A site built from an exposed β-strand and a neighbouring helix poses a mixed chemical problem: a binder must accommodate backbone polar groups, hydrophobic side chains and charges within a small area. Here the site belonged to a sulfurtransferase TusA family protein from Magnetococcales, and the binder was a nanobody. All structures and effects on binding were computed, not measured.

Target sequence: MADAFLDITDAVCPMTFVRVKLQLECMSPGSRLTIRLNGGEPLENIPLSLQEEGLRIESLTADGACHRLVVIC

Starting nanobody: QVQLQESGGGLVQAGGSLRLSCAASGGTSSIQIMAWFRQAPGKAREFAAGIIIWNGETDYEDSVKGRFTISRDNAKNTMYLQMNSLKPEDTAVYYCAAAEKYEAGRIYEEDLYDYWGKGTQVTVSS

The two are predicted to dock like this:
């Protein structure tokens, strides 16, 4: 399966980023990972950290009190 | 609800400079992009400059590159547009805009933006 969904709204730093990285390790290049994350620290850090590692951020949108981040592997 | 208020417009001679400000208030924590659009007399409103909140990257319409600089003061929720080397062709109403979503490649699209200011007039005389 190429595309995946990960909800990290029940996690806190540093487990939020650890869970994202573990999920990405299981995915094929070019696949989309959709991540549901809380505002605050996760929103401030996860998109930037993934971009700094060379991943492409495709979108970041509001999802009620949370956010949806789509990253290309 | 997000509210945007522009200031800093006015009349300036060609070659001069202006600095526009856009103060954002309300539920601003969900904003992912802020931008300036402009509408010259008799023309469609078009993208001039934008800034992506989550990574700080900026982009500019080709005709303003090197002359305009967009920036943001995170502490004050205020965006700025420094406009140098102004030309009569820059005469327009300048609008502050904000979007709750970031989508790669769409920062210049008017339809992406959810919130708009009332606009501030910039007039550049020769």
């Amino acid at each position: 399966m190429a595309d995946a969904f990960l909800d990290i709204t029940d996690a806190v730093c540093p487990m939020t980023f650890v869970r994202v990285k573990l999920q990405l390790e299981c995915m094929s290049p070019g696949s989309r990972l959709t991540i549901r994350l809380n505002g605050g620290e996760p929103l401030e850090n996860i998109p930037l950290s993934l971009q700094e590692e060379g991943l492409r951020i495709e979108s970041l949108t509001a999802d009620g009190a949370c956010h949806r981040l789509v990253v290309i592997c | 609800q997000v509210q945007l208020q522009e200031s800093g417009g006015g009349l300036v001679q060609a070659g001069g400079s202006l600095r526009l400000s856009c103060a954002a208030s309300g539920g601003t924590s969900s904003i992912q992009i802020m931008a300036w659009f402009r509408q010259a007399p008799g023309k469609a409103r078009e993208f001039a400059a934008g800034i992506i909140i989550w990574n700080g990257e900026t982009d500019y319409e080709d005709s303003v590159k090197g002359r305009f600089t967009i920036s943001r003061d995170n502490a004050k929720n205020t965006m700025y547009l420094q406009m140098n080397s102004l030309k009569p062709e820059d005469t327009a109403v300048y609008y502050c805009a904000a979007a709750e979503k970031y989508e790669a490649g769409r920062i210049y699209e008017e339809d992406l933006y959810d919130y708009w200011g009332k606009g501030t007039q910039v007039t550049v005389s020769s």

Residues are numbered sequentially along each chain, not by an antibody scheme. Each trial changed the best binder so far, called the reference.

## Trial 1: W54H

W54H replaced the CDR2 tryptophan that lay against target Pro47, Leu48, Gln51, Ile57 and Leu60. The variant's predicted binding was greatly impaired. No reliable pose emerged; histidine was probably too small and polar for this largely hydrophobic patch.

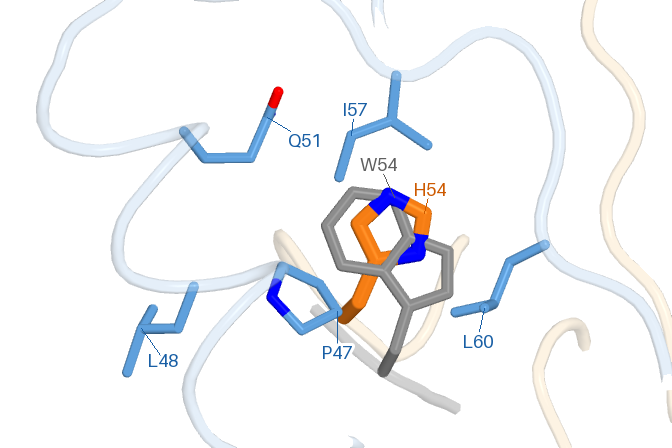
W54H beside target Pro47, Ile57 and Leu60, with the old side chain gray, the new orange and target residues blue. The close-ups each come from a single predicted structure, whose polar contacts are dashed; only those that persist from model to model count as bonds in the text.

## Trial 2: N55Y+E100Y

Binder Asn55 hydrogen-bonded to target Gln51, while binder Glu100 grazed target Leu60, Thr61 and Ala62. Against the reference, N55Y+E100Y was predicted to lose heavily on binding. The variant could not be placed confidently, and either bulky tyrosine might have been responsible.

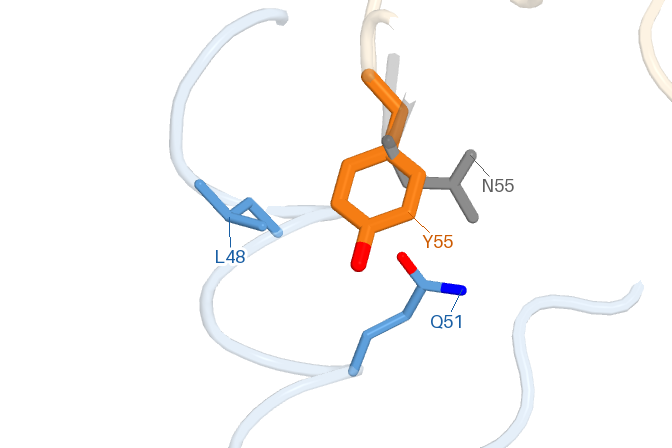
N55Y beside target Leu48 and Gln51.

## Trial 3: Y102G+E103R

In CDR3, Tyr102 contacted target Ile57 and Ser59 and shared a backbone hydrogen bond with Leu60; binder Glu103 brushed target Glu58 and Ser59. Introducing Y102G+E103R gave much looser modelled binding. No dependable pose remained, perhaps because glycine removed the ring and made the paired backbone more flexible.

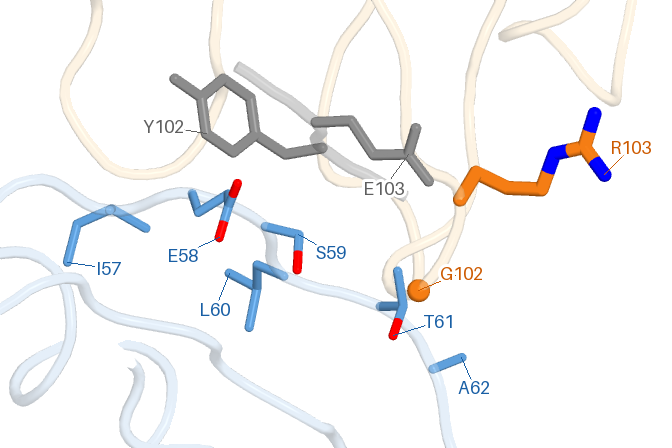
Y102G+E103R overlaid on the reference pose, along target Ile57 to Ala62.

## Trial 4: E103D

E103D shortened a side chain that only skimmed target Glu58 and Ser59. According to the prediction, it made the binder far worse at holding the target. The pose became uncertain, a loss that those faint contacts did not explain.

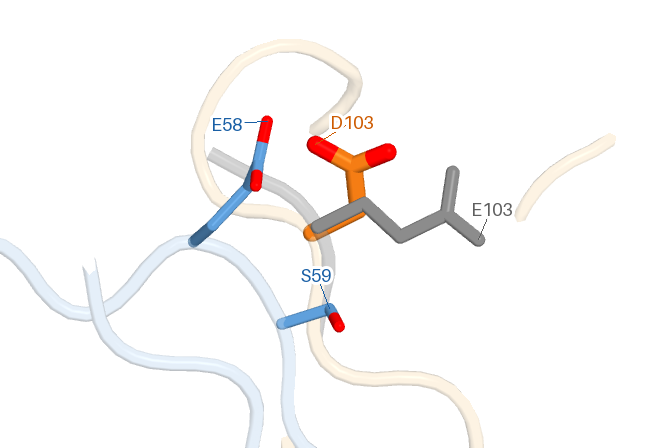
E103D overlaid on the reference pose, near target Glu58 and Ser59.

## Trial 5: Q32L+N55Y

Q32L+N55Y altered the CDR1 glutamine resting on target Leu60 and the asparagine bonded to target Gln51. Computed binding was impaired. Binder Leu32 still met target Leu60, and binder Tyr55 lay against target Leu48 and Gln51 without the hydrogen bond. Binder Trp54 and Lys101 both lost contacts, suggesting that the new packing disturbed the surrounding interface.

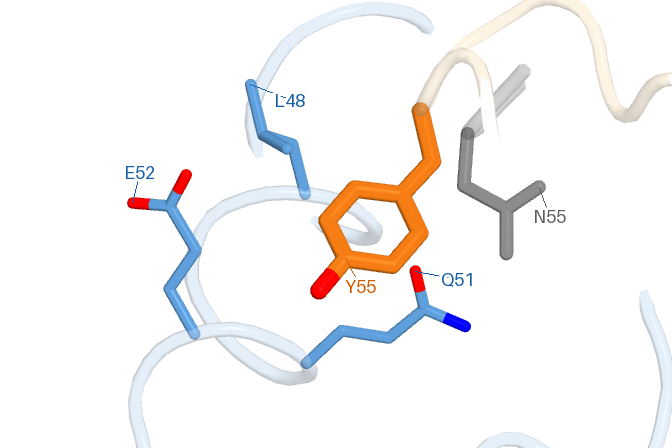
N55Y beside target Leu48, Gln51 and Glu52.

## Trial 6: E100R+Y102R

E100R+Y102R replaced the glutamate near target Ala62 and the tyrosine lying along target Ile57, Ser59 and Leu60. In predicted binding, the pair fell far behind the reference. No convincing complex formed; the added positive charge may have suited this partly hydrophobic surface poorly.

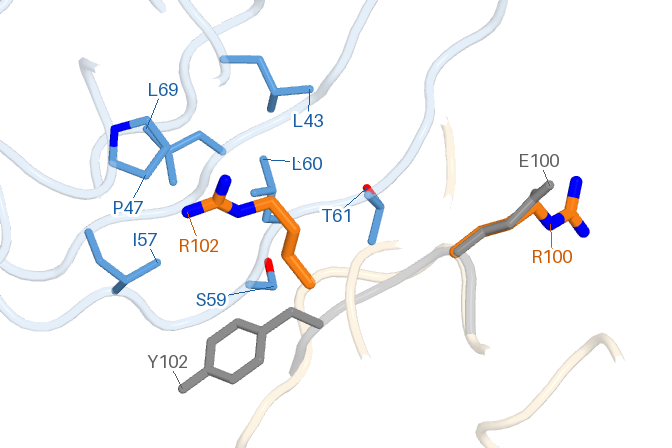
E100R+Y102R overlaid on the reference pose, near target Ile57, Ser59, Leu60 and Thr61.

## Trial 7: Y102H

Y102H changed only the ring that contacted target Ile57 and Ser59. With histidine introduced, modelled binding was much looser. No trustworthy pose was found. Since histidine can make the same backbone bond, tyrosine's larger, more hydrophobic ring probably mattered.

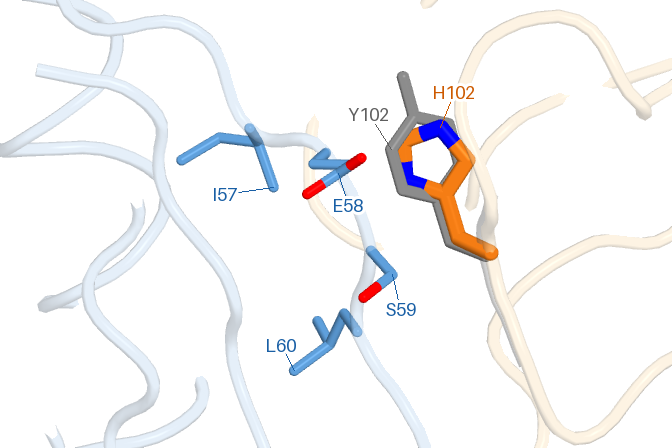
Y102H beside target Ile57, Glu58, Ser59 and Leu60.

## Trial 8: W54F+E103L

W54F+E103L changed the tryptophan spanning the target's helix and strand, and the glutamate bordering target Glu58 and Ser59. The binder was predicted to hold the target better, and became the reference. Binder Phe54 retained target Pro47, Ile57 and Leu60, though not Leu48 or Gln51, while binder Leu103 only brushed the strand. A compact, nonpolar ring may have fitted better, or removing an acid near target Glu58 may have eased repulsion; the trial did not separate them.

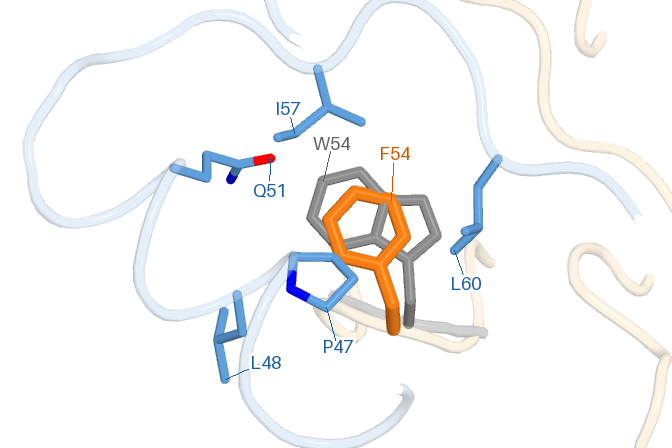
W54F among target Pro47, Leu48, Gln51, Ile57 and Leu60.

## Trial 9: S29N+Y102L

S29N+Y102L altered a CDR1 serine that scarcely reached target Leu43 and the tyrosine on target Ile57 and Ser59. Expected binding was severely impaired. The binder had no reliable placement, suggesting that leucine could not replace the flat ring, although S29N may have contributed.

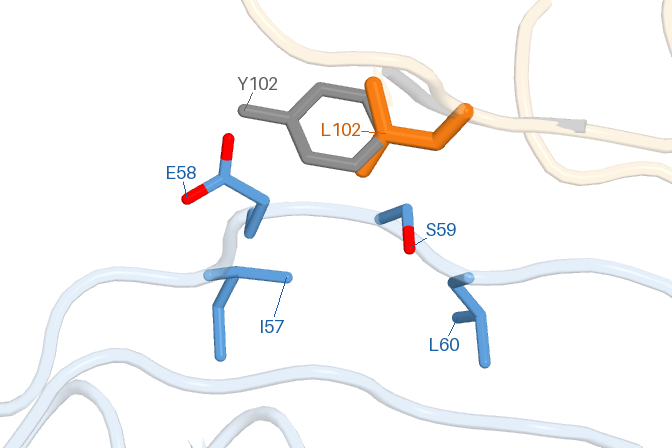
Y102L along target Ile57 to Leu60.

## Trial 10: Q32F+F54L

Binder Gln32 touched target Leu60, and binder Phe54 covered target Pro47, Ile57 and Leu60. Against the reference, Q32F+F54L lost by a wide margin in computed binding. Binder Phe32 reached target Leu43 as well as Leu60, but binder Leu54 kept only target Pro47. A hydrogen bond from binder Glu57 to target Gln51 also disappeared. Leucine probably left the hydrophobic patch underfilled.

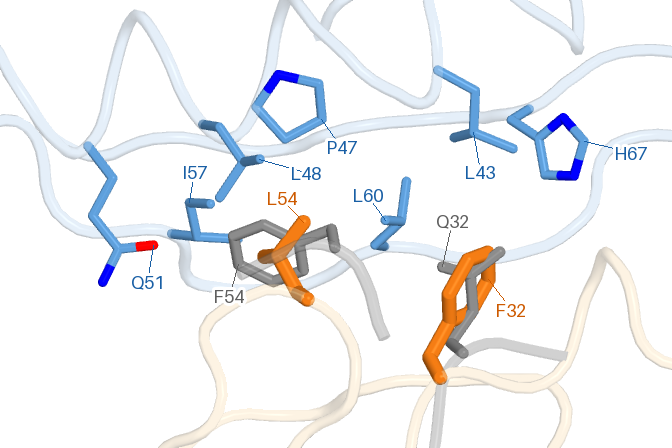
Q32F+F54L among target Leu43, Pro47, Ile57 and Leu60.

## Trial 11: Q32H

Q32H replaced the glutamine resting on target Leu60. Introducing it gave tighter predicted binding, and it was carried forward. Binder His32 nestled against target Leu43, Leu60, Thr61 and His67, hydrogen-bonding to the last. Binder Glu100 gained a backbone hydrogen bond with target Ala62, although binder Tyr102 lost contact with target Ile57. The imidazole apparently suited this mixed surface by combining ring packing with polar bonding.

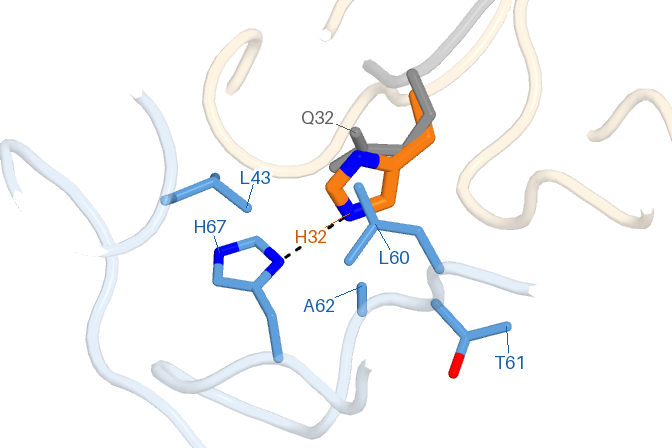
Q32H among target Leu43, Leu60, Thr61, Ala62 and His67.

## Trial 12: S29Y+Y102Q

Binder Ser29 now grazed target Leu43 and His67, and binder Tyr102 lay on target Ser59 and Leu60. According to the prediction, S29Y+Y102Q left the binder much less able to hold the target. No credible pose resulted, consistent with a need for the ring of Tyr102, though neither change was isolated.

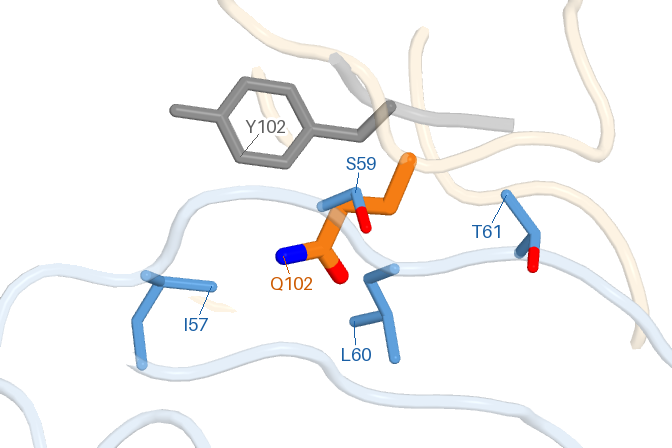
Y102Q overlaid on the reference pose, near target Ile57, Ser59, Leu60 and Thr61.

## Trial 13: F54L+K101L

In this reference, binder Phe54 contacted target Pro47, Leu48, Gln51, Ile57 and Leu60, while binder Lys101 leaned on target Thr61. Modelled binding of F54L+K101L was greatly impaired. Its placement was uncertain, plausibly because leucine again covered too little of the patch, although losing the lysine could also have mattered.

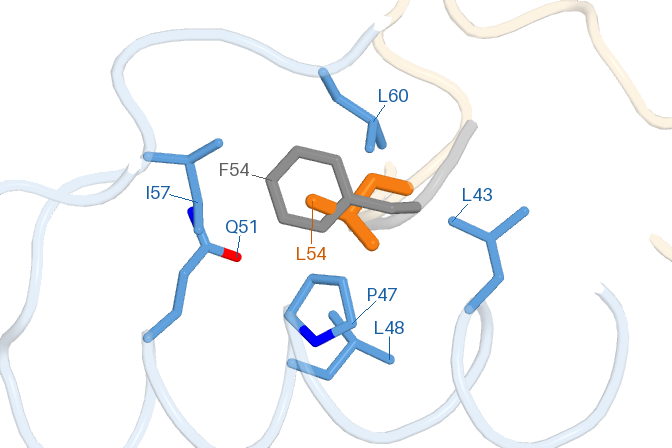
F54L among target Pro47, Leu48, Gln51, Ile57 and Leu60.

## Trial 14: S30A+F54Q

S30A+F54Q changed a serine at the fringe of target Ala62 and His67 and the phenylalanine bridging the target's helix and strand. The pair was predicted to bind far less well than the reference. No clear pose emerged; polar, flexible glutamine was probably a poor match for the hydrophobic patch.

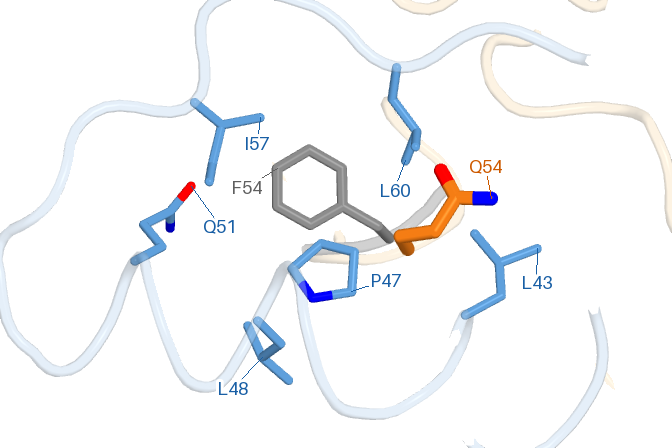
F54Q overlaid on the reference pose, near target Pro47, Leu48, Ile57 and Leu60.

## Trial 15: I33T+A104E

Binder Ile33 made no persistent target contact, whereas binder Ala104 touched target Glu58 and paired with its backbone. Introducing I33T+A104E tightened computed binding, and both changes entered the reference. Binder Glu104 kept the backbone bond and added packing and a salt bridge with target Arg56. Binder Tyr102 regained target Ile57, while binder Glu57 lost its bond to target Gln51. The charge pair was a plausible cause, but binder Thr33, still without steady contact, could have acted indirectly.

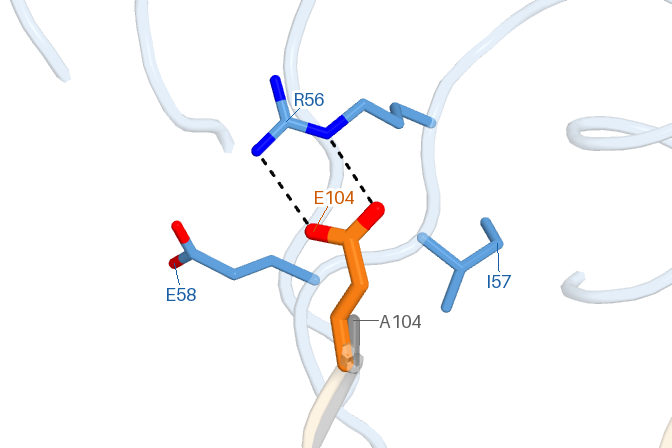
A104E beside target Arg56, Ile57 and Glu58.

## Trial 16: K101F+E104K

K101F+E104K replaced the lysine on target Thr61 and the glutamate paired with target Arg56. The prediction made the binder far worse at holding the target. It could not be positioned reliably. Repulsion between binder Lys104 and target Arg56 was a likely factor, possibly compounded by phenylalanine's bulk.

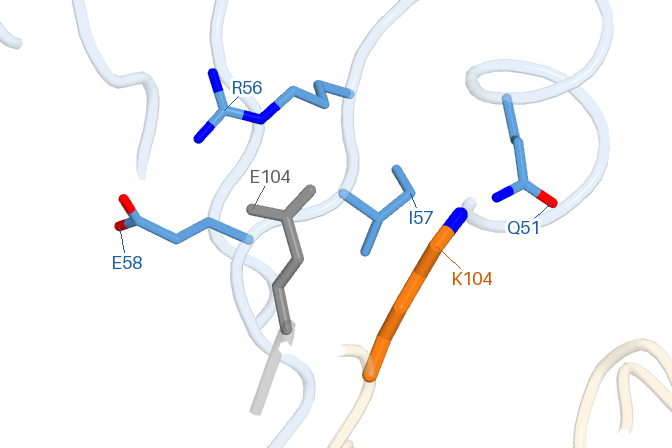
E104K overlaid on the reference pose, near target Arg56, Ile57 and Glu58.

## Trial 17: H32N+E104A

H32N+E104A altered the histidine bonded to target His67 and the glutamate bridged to target Arg56. Predicted binding was strongly impaired. Binder Asn32 touched only target Leu60, and binder Ala104 kept its contacts with target Glu58 but not Arg56. Both smaller side chains seemed unable to reach the former partners.

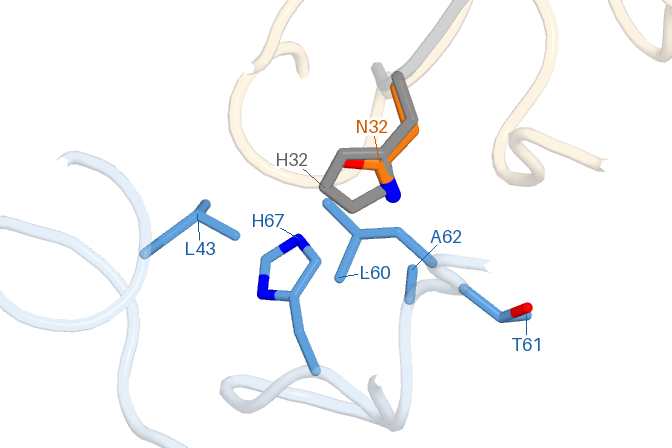
H32N among target Leu43, Leu60, Thr61 and His67.

## Trial 18: N55G

N55G removed the side chain that hydrogen-bonded to target Gln51. Against the reference, it lost heavily in modelled binding. Binder Gly55 hardly met target Leu48 and Gln51, binder Phe54 lost target Leu48, and binder His32 lost its packing against target His67. Binder Glu104 also came close to the like-charged target Glu58. The asparagine may therefore have helped to align the whole interface.

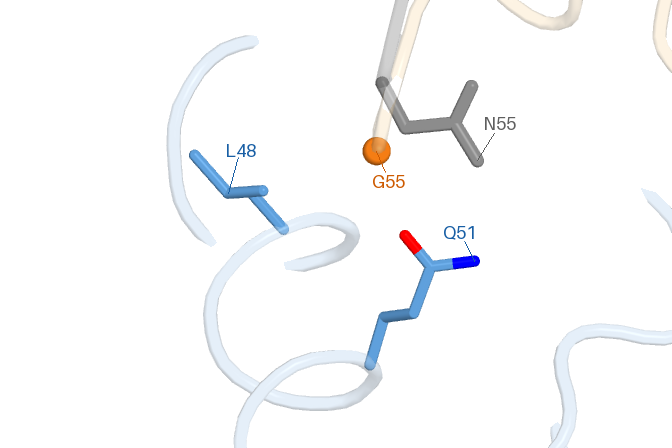
N55G beside target Leu48 and Gln51.

## The resulting design

The best design came from trial 15 and carried Q32H+I33T+W54F+E103L+A104E. It was predicted to bind far better than the starting nanobody, through a confidently modelled interface.

Final nanobody: QVQLQESGGGLVQAGGSLRLSCAASGGTSSIHTMAWFRQAPGKAREFAAGIIIFNGETDYEDSVKGRFTISRDNAKNTMYLQMNSLKPEDTAVYYCAAAEKYLEGRIYEEDLYDYWGKGTQVTVSS

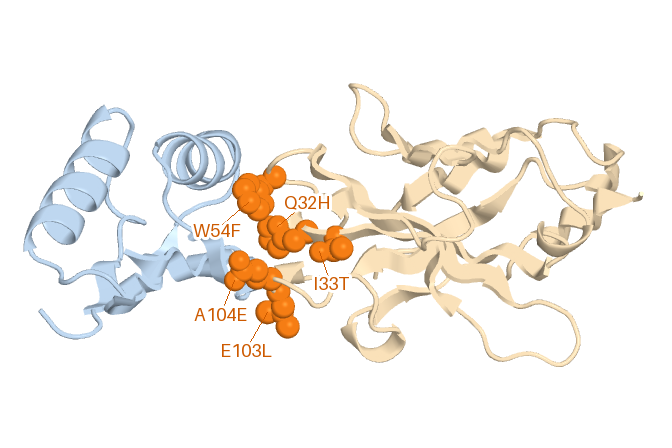
The final complex, with the target pale blue, the binder pale orange and side chains differing from the start as orange spheres.

The predictions favored a CDR3 paired with the target strand, with backbone hydrogen bonds from binder Glu100, Tyr102 and Glu104 to target Ala62, Leu60 and Glu58, respectively. Around this pairing, they favored a nonpolar aromatic ring at binder position 54, tyrosine at 102, histidine at 32 to engage target His67, and asparagine at 55 to bond with target Gln51. An acid at 104, facing target Arg56, and leucine at 103 were also favored, although these, like Phe54, arrived in paired changes.

The changes to avoid were aliphatic or smaller polar residues at 54, every tested replacement of binder Tyr102 or Asn55, and aspartate at 103. Paired changes also argued, less directly, against positive charge at 104 and hydrophobic replacements of binder Lys101.